# A nanobody against a PemK/MazF family toxin

The starting design was a nanobody that sat with all three CDRs and a little of its framework against a mostly loop-built face of its target, a type II toxin-antitoxin system PemK/MazF family toxin from Rotaria sordida. All structures and binding outcomes here came from a predictive model, not from measurement.

Target (possibly one domain of the protein): MRAKISIKHIYAAGDLATMFIYNLGKKLRPVVILSSSMHNKLRGARLIIAPLSSKPSNTALHQFAINPTDTLYEQVLKQKSNILFDYSAMIPPSYVKPTYDGLNEATLEATLIWWRWCINSILVAD

Starting nanobody: QVQLVESGGGLVQAGGSLRLSCTASGRTDDIVLVAWFRQAPGKERDRVSAINWSDGSTWYHDSVKGRFTISRDNAKNTVYLQMNSLKPEDTAVYYCAAVTREDYQTRKPYRYWGQGTQVTVSS

Predicted complex (target, then binder):
Amino acid sequence: MRAKISIKHIYAAGDLATMFIYNLGKKLRPVVILSSSMHNKLRGARLIIAPLSSKPSNTALHQFAINPTDTLYEQVLKQKSNILFDYSAMIPPSYVKPTYDGLNEATLEATLIWWRWCINSILVAD
Amino acid sequence: QVQLVESGGGLVQAGGSLRLSCTASGRTDDIVLVAWFRQAPGKERDRVSAINWSDGSTWYHDSVKGRFTISRDNAKNTVYLQMNSLKPEDTAVYYCAAVTREDYQTRKPYRYWGQGTQVTVSS
């Protein structure tokens, strides 16, 4: 839009974006950004994301339910959805497109607490 | 700061159409989302439709999907809501609201609102 100044989008934890997942079909998927803006602004940094799904799952341990009202502007989610932490991935920023919506502050805090708990449960030594 | 002014409301028979306009002024180059809300007497304000200012992607409440169309004219800083096949339950005051980049970055709710325009659908 502005030819004089190019403003790079810097993702922050809690942002909602859409992602093309070509090895799983041609559908845009909502994802939540889990990595912080301090990390994401670094040159070459990959984003840590988790996809959202409205489909029920039995693995509540690695999932966190959110409603559209848990987002700032209700722009992305149409119905109750689960953040799928066990499907998290590190991806280049070019794979996602910003939605300009995000988790509200309380839901972001809860999401990150649950994410840390999921990581700790995964990293337990055998 | 952003100012929003709605227009285009009025009285219409069921099955009819109206086109609402929301014109933005002030610091309009910071707007990232515009939404239409409606509020019937004694009810909470509900989001009807929204448009992403940067890529034009749209959202519709299920109750209006297929009947209402949101669009924008960036040259006029104006968002339109084309309302077709109107029903008496669409009767409400319609408000436009905007989110700026700063609002999004600081996780603020919708802060910029118009004065509202009355839509009345008679049976």

Numbering runs sequentially along each chain, with no antibody scheme. The nanobody's CDR1 and CDR3 lay against the target's Tyr73 and Tyr100, and CDR3 also reached target Asp15. CDR2 and framework Arg47 met the target around Glu74, Gln75 and Thr99. Every substitution was made in the nanobody, on the baseline, meaning the best design up to that point.

## CDR2 and CDR3 along the target's loops

The first variant put lysine in place of Asn52, a CDR2 residue that hydrogen-bonded to the backbone of target Thr99. The change was predicted to be neutral, and the baseline stayed. Lysine lost the bond and only brushed target Pro98 and Thr99, while other contacts shifted, so that bond seemed dispensable in this setting.

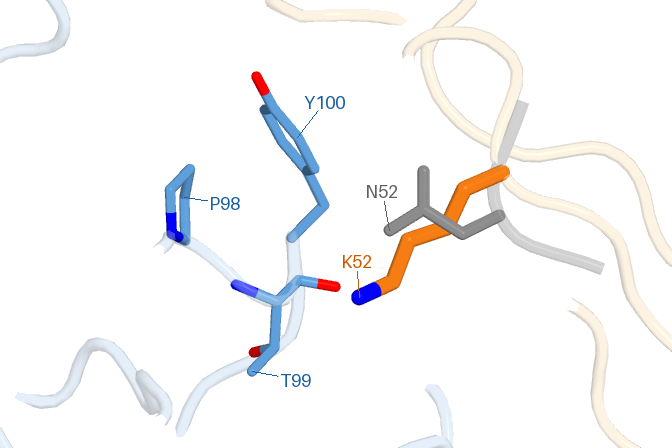
Lysine (orange) in place of Asn52 (gray), with target Pro98, Thr99 and Tyr100 (blue). The close-ups each come from a single predicted structure, whose polar contacts are dashed; some don't hold up in repeat predictions, and the text doesn't count them.

Next came leucine in place of CDR3's Asp103, whose backbone hydrogen-bonded to target Tyr73. This was expected to hurt and was dropped. The model could not place the variant reliably. Leucine could supply the same backbone bond, so aspartate may have mattered for the loop's shape.

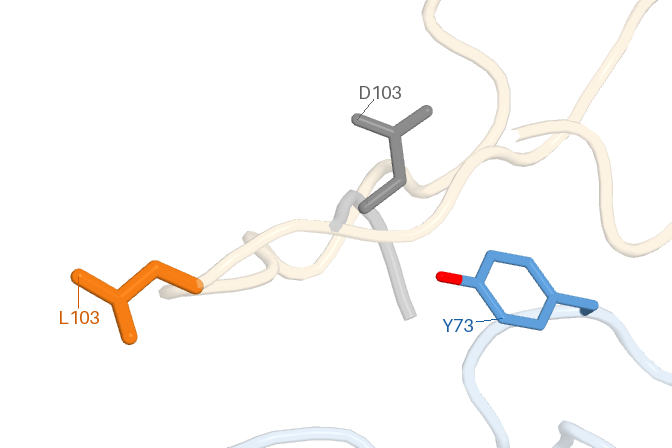
Leucine in place of Asp103, overlaid on the baseline pose, with target Tyr73.

One variant combined serine in place of Ala50, which grazed target Gln75 from CDR2, with leucine in place of Arg101, which hydrogen-bonded to target Tyr100 from CDR3. The pair was predicted to be beneficial and became the baseline. Ser50 hydrogen-bonded to Gln75 and Leu101 packed on Tyr100, although nanobody Arg47 lost its bond to Gln75 and Asp29 let go of target Arg2. A hydroxyl suits an amide and leucine suits an aromatic ring, so either could have contributed.

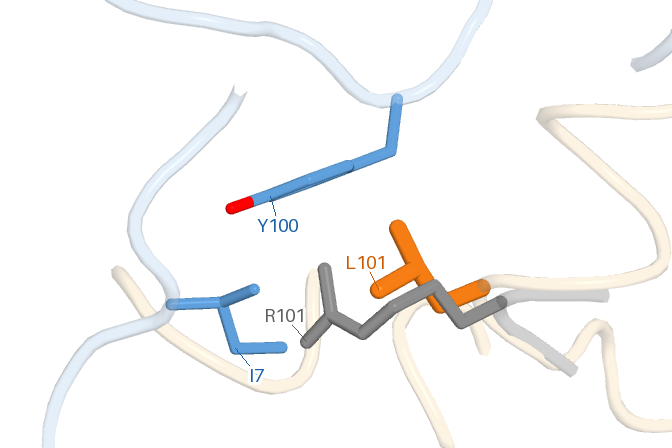
Leucine in place of Arg101, with target Ile7 and Tyr100.

Phenylalanine was then tried in place of Asp103, by now only in faint contact with target Tyr73. By the model, this variant was far less likely to bind, and it was discarded. No dependable pose emerged. Aspartate's slight contact did not explain the loss, but both replacements suggested that the loop disliked a bulky hydrophobe here.

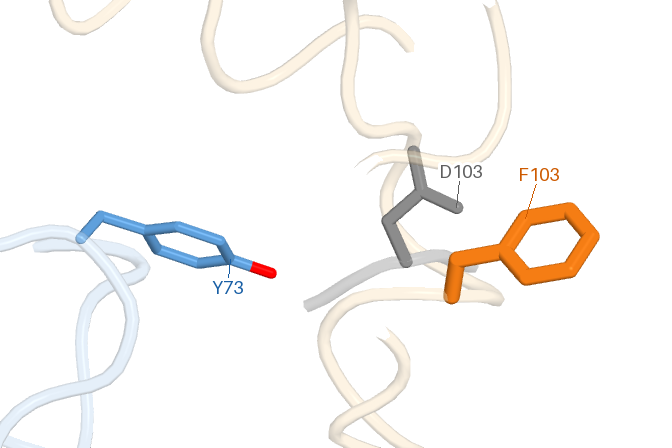
Phenylalanine in place of Asp103, with target Tyr73.

Glutamine in place of Ile51 was paired with arginine in place of Tyr104. Ile51 in CDR2 scarcely reached target Gln75, whereas Tyr104 in CDR3 packed against target His9, Asp15, Tyr73, Tyr100 and Asp101, hydrogen-bonding to Asp15 and, through its backbone, to Tyr73. The combination was predicted to be severely damaging and was rejected. Its pose was uncertain. Losing such a well-surrounded ring was a plausible cause, but the two substitutions could not be separated.

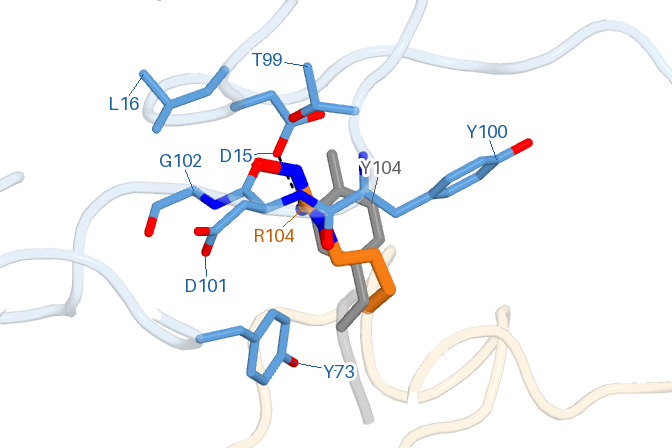
Arginine in place of Tyr104, with target residues including Asp15, Tyr73, Tyr100 and Asp101.

## Around the target's Tyr73

In CDR1, glutamate went in place of Leu33, which rested on target Tyr73 and Gln75. The prediction was strongly deleterious, so leucine stayed. The model found no convincing placement, probably because a charge had replaced a nonpolar surface against the tyrosine ring.

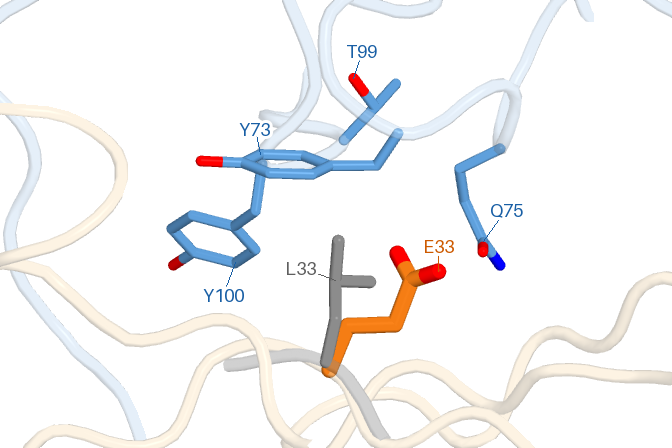
Glutamate in place of Leu33, overlaid on the baseline pose, with target Tyr73, Gln75, Thr99 and Tyr100.

Phenylalanine in place of Tyr104 removed just the hydroxyl from the ring lodged among target His9, Asp15, Tyr73, Tyr100 and Asp101. This was predicted to be advantageous and was carried forward. Phe104 gave up the hydrogen bonds and the His9 contact, kept the other packing and added target Leu72. The pocket apparently valued the ring itself, and the hydroxyl's bond may not have repaid the cost of shedding water.

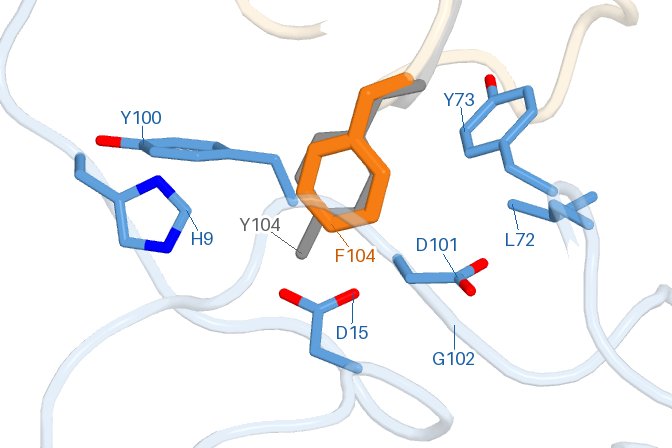
Phenylalanine in place of Tyr104, with target His9, Asp15, Leu72, Tyr73, Tyr100 and Asp101.

## CDR2 beside Thr99 and Gln75

Lysine in place of Asn52 was tested again on the updated baseline, where asparagine still bonded to the backbone of target Thr99. This time it was expected to hurt, and Asn52 remained. Lysine merely skimmed target Gln75, Pro98, Thr99 and Tyr100. The same bond had been lost earlier without penalty, so its value seemed to depend on the rest of the interface.

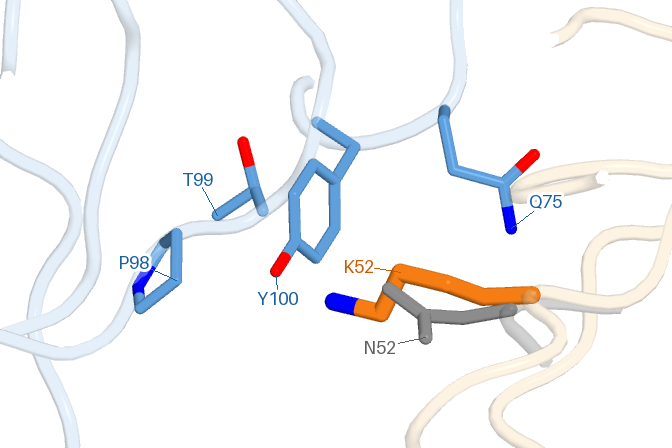
Lysine in place of Asn52, with target Gln75, Pro98, Thr99 and Tyr100.

Another variant had alanine in place of Ser50, which hydrogen-bonded to target Gln75, and aspartate in place of Ser57, which lay at the edge of that same residue. Together they were predicted to be neutral and were not adopted. Ala50 lost its bond, while Asp57's backbone and nanobody Arg47 each formed one with Gln75. Gains and losses may have cancelled.

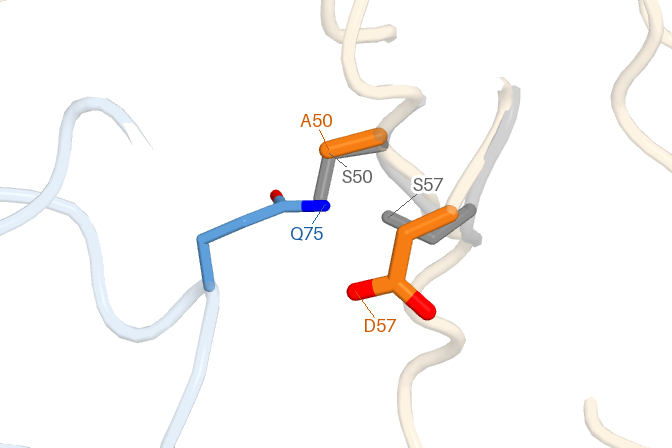
Alanine in place of Ser50 and aspartate in place of Ser57, with target Gln75.

## CDR3 near the target's Asp15

Glutamate was put in place of Phe104, the ring packed among target Asp15, Leu72, Tyr73, Tyr100 and Asp101. The model made this variant much less likely to bind, and it was set aside. Glu104 still touched both tyrosines but lost the remaining packing and brought its negative charge close to Asp15. Repulsion and a poorly filled pocket probably both counted.

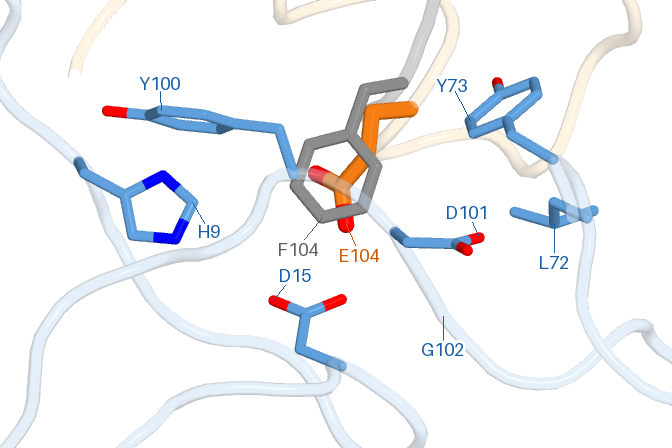
Glutamate in place of Phe104, with target Asp15, Leu72, Tyr73, Tyr100 and Asp101.

Isoleucine in place of Arg107 altered a residue that formed a salt bridge with target Asp15, hydrogen-bonded to the backbone of target Ala13 and Leu103, and packed on target Leu72. It was predicted to be deleterious and was not kept. Only the Leu72 packing survived, suggesting that arginine's charged tip did work that a hydrocarbon could not.

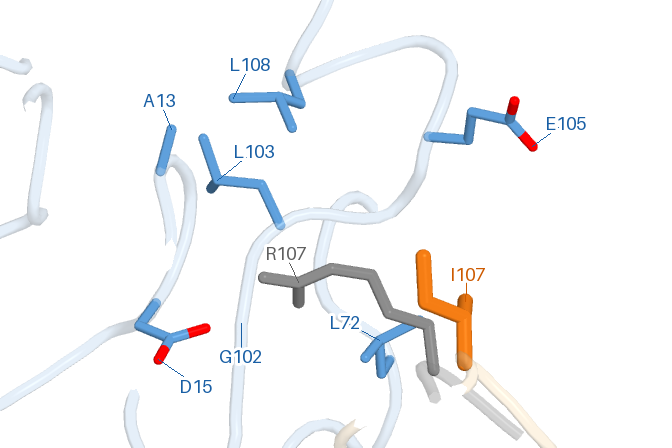
Isoleucine in place of Arg107, with target Ala13, Asp15, Leu72 and Leu103.

## CDR1 and CDR2 around Gln75 and Tyr100

Alanine in place of Leu33 shortened the side chain lying on target Tyr73 and Gln75. This was expected to hurt badly, and the baseline stood. Ala33 lost Tyr73 and hardly reached Gln75. Nanobody Ser50 also lost its bond to Gln75, though Arg47 gained a salt bridge with target Glu74. Taken with the glutamate result, this suggested that position 33 needed nonpolar bulk.

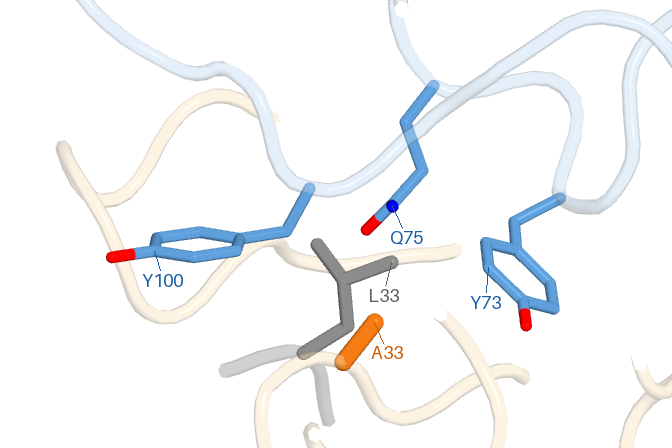
Alanine in place of Leu33, with target Tyr73, Gln75 and Tyr100.

Alanine in place of Ser50 was then tested alone, removing the hydroxyl that bonded to target Gln75. By the model, the variant was less likely to bind, so serine was retained. Ala50 made only glancing contact, and a restored bond from nanobody Arg47 to Gln75 apparently did not compensate. This isolated a contribution from Ser50.

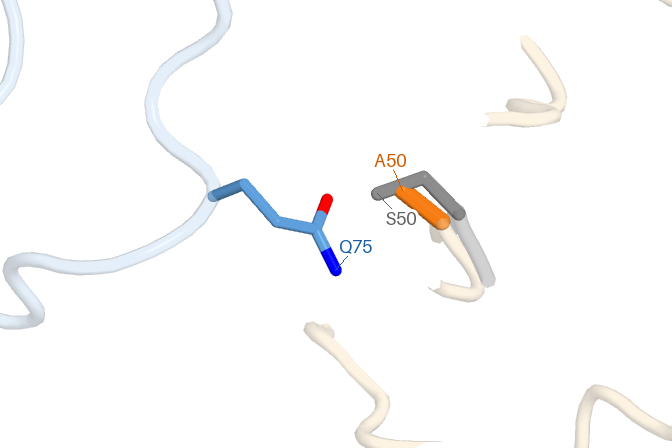
Alanine in place of Ser50, with target Gln75.

Next door, phenylalanine went in place of Ile51, which had only marginal contact with target Gln75. The substitution was predicted to be damaging and was abandoned. Phe51 made no consistent contact with the target. The interface offered little explanation, but this position usually faces a nanobody's core, where a larger ring could disturb CDR2.

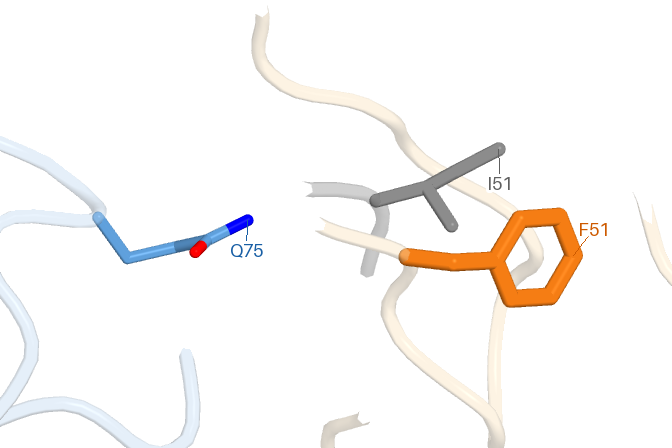
Phenylalanine in place of Ile51, with target Gln75.

Isoleucine in place of Val32, which packed on target Tyr100 from CDR1, came with glycine in place of Gln105, which brushed target His9 from CDR3. The pair was predicted to be highly deleterious and was dropped. Ile32 still packed on Tyr100, Gly105 had no stable contact, and nanobody Arg47 gained a salt bridge with target Glu74. These contacts did not explain so large a loss. Crowding at position 32 or a floppier CDR3 were both possible.

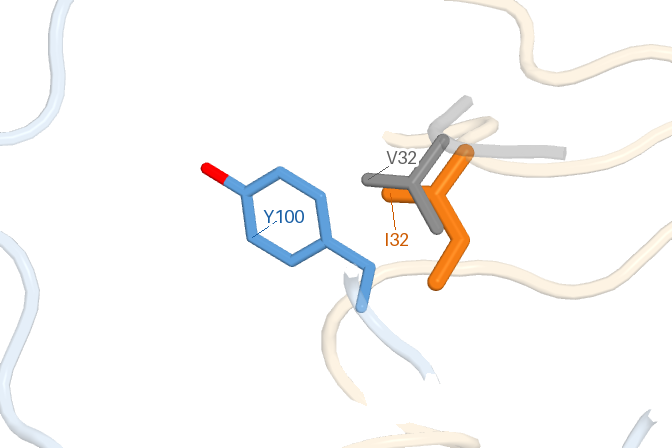
Isoleucine in place of Val32, with target Tyr100.

A further variant carried asparagine in place of Ser50, the hydrogen-bond partner of target Gln75, and threonine in place of Ile51, which barely met that glutamine. It was expected to hurt and was passed over. Asn50 both bonded to and packed on Gln75, while Thr51 lost contact. Either extra bulk at 50 or weaker core packing at 51 could have been responsible.

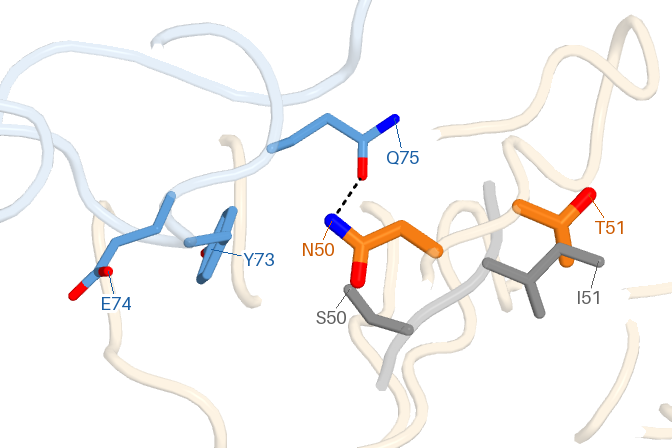
Asparagine in place of Ser50 and threonine in place of Ile51, with target Tyr73, Glu74 and Gln75.

Tyrosine in place of Ser50 set a much larger hydroxyl-bearing residue where serine bonded to target Gln75. The model predicted this to be very damaging, and serine stayed. Tyr50 packed on Gln75 and bonded to its backbone. Added contact was evidently not enough, perhaps because the ring strained the fit of its neighbours.

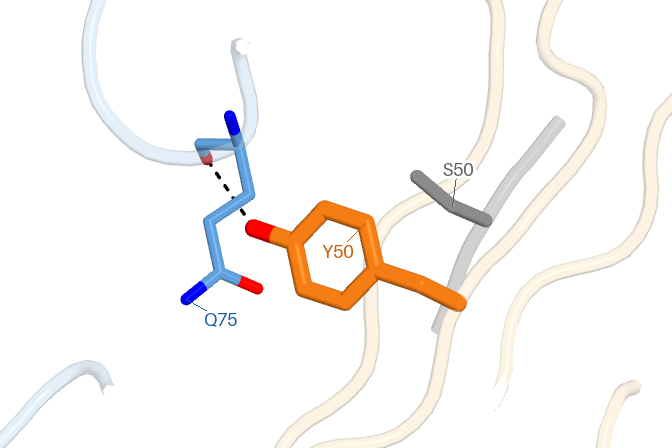
Tyrosine in place of Ser50, with target Gln75.

Aspartate in place of Ser57, which only grazed target Gln75, was also tried by itself. It was expected to help and became the baseline. Asp57 hydrogen-bonded to Gln75 through its backbone and formed a salt bridge with target Lys78. Charge pairing probably explained the gain, which the loss of Ser50 may have masked in the earlier combination.

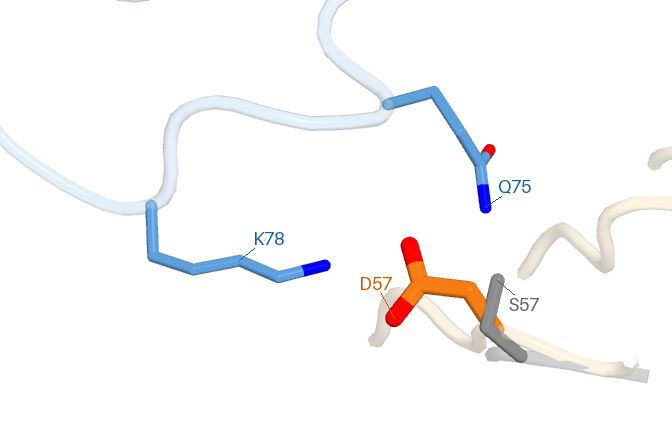
Aspartate in place of Ser57, with target Gln75 and Lys78.

## The whole interface

The best design carried Ser50, Asp57, Leu101 and Phe104. By the model, it was far more likely to bind than the starting nanobody, although its predicted interface was only moderately confident.

Final nanobody: QVQLVESGGGLVQAGGSLRLSCTASGRTDDIVLVAWFRQAPGKERDRVSSINWSDGDTWYHDSVKGRFTISRDNAKNTVYLQMNSLKPEDTAVYYCAAVTLEDFQTRKPYRYWGQGTQVTVSS

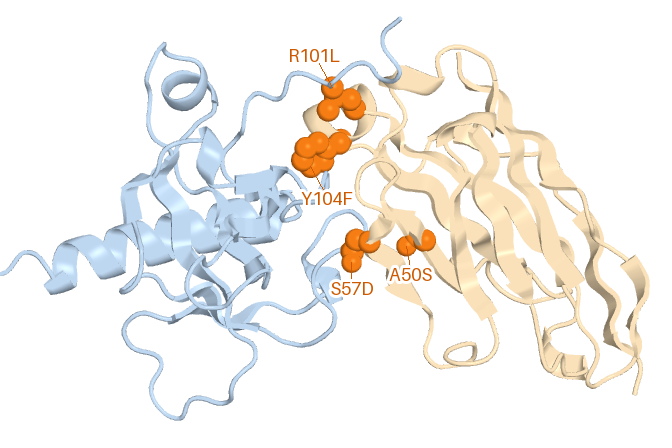
The final complex, with the target pale blue, the nanobody pale orange and the substituted side chains as orange spheres.

The predictions favored nonpolar packing around the target's Tyr73 and Tyr100. On the nanobody, that meant leucine at 33 and an aromatic ring at 104, with phenylalanine preferred to tyrosine. Val32, Val99, Leu101 and Tyr110 completed that surface, though none was tested alone.

Around it, the model favored matched polar partners: Arg107 for target Asp15 and the nearby backbone, a small hydroxyl at 50 for target Gln75, and Asp57 for target Lys78. Asn52, bonded to the backbone of target Thr99, was preferred to lysine in the later background.

The predictions argued against an acid at 33 or 104, alanine at 33 or 50, a large ring at 50 or 51, and bulky hydrophobes at 103. They also favored keeping Ile51 and Asp103, which hardly touched the target but may have held the binding loops in shape.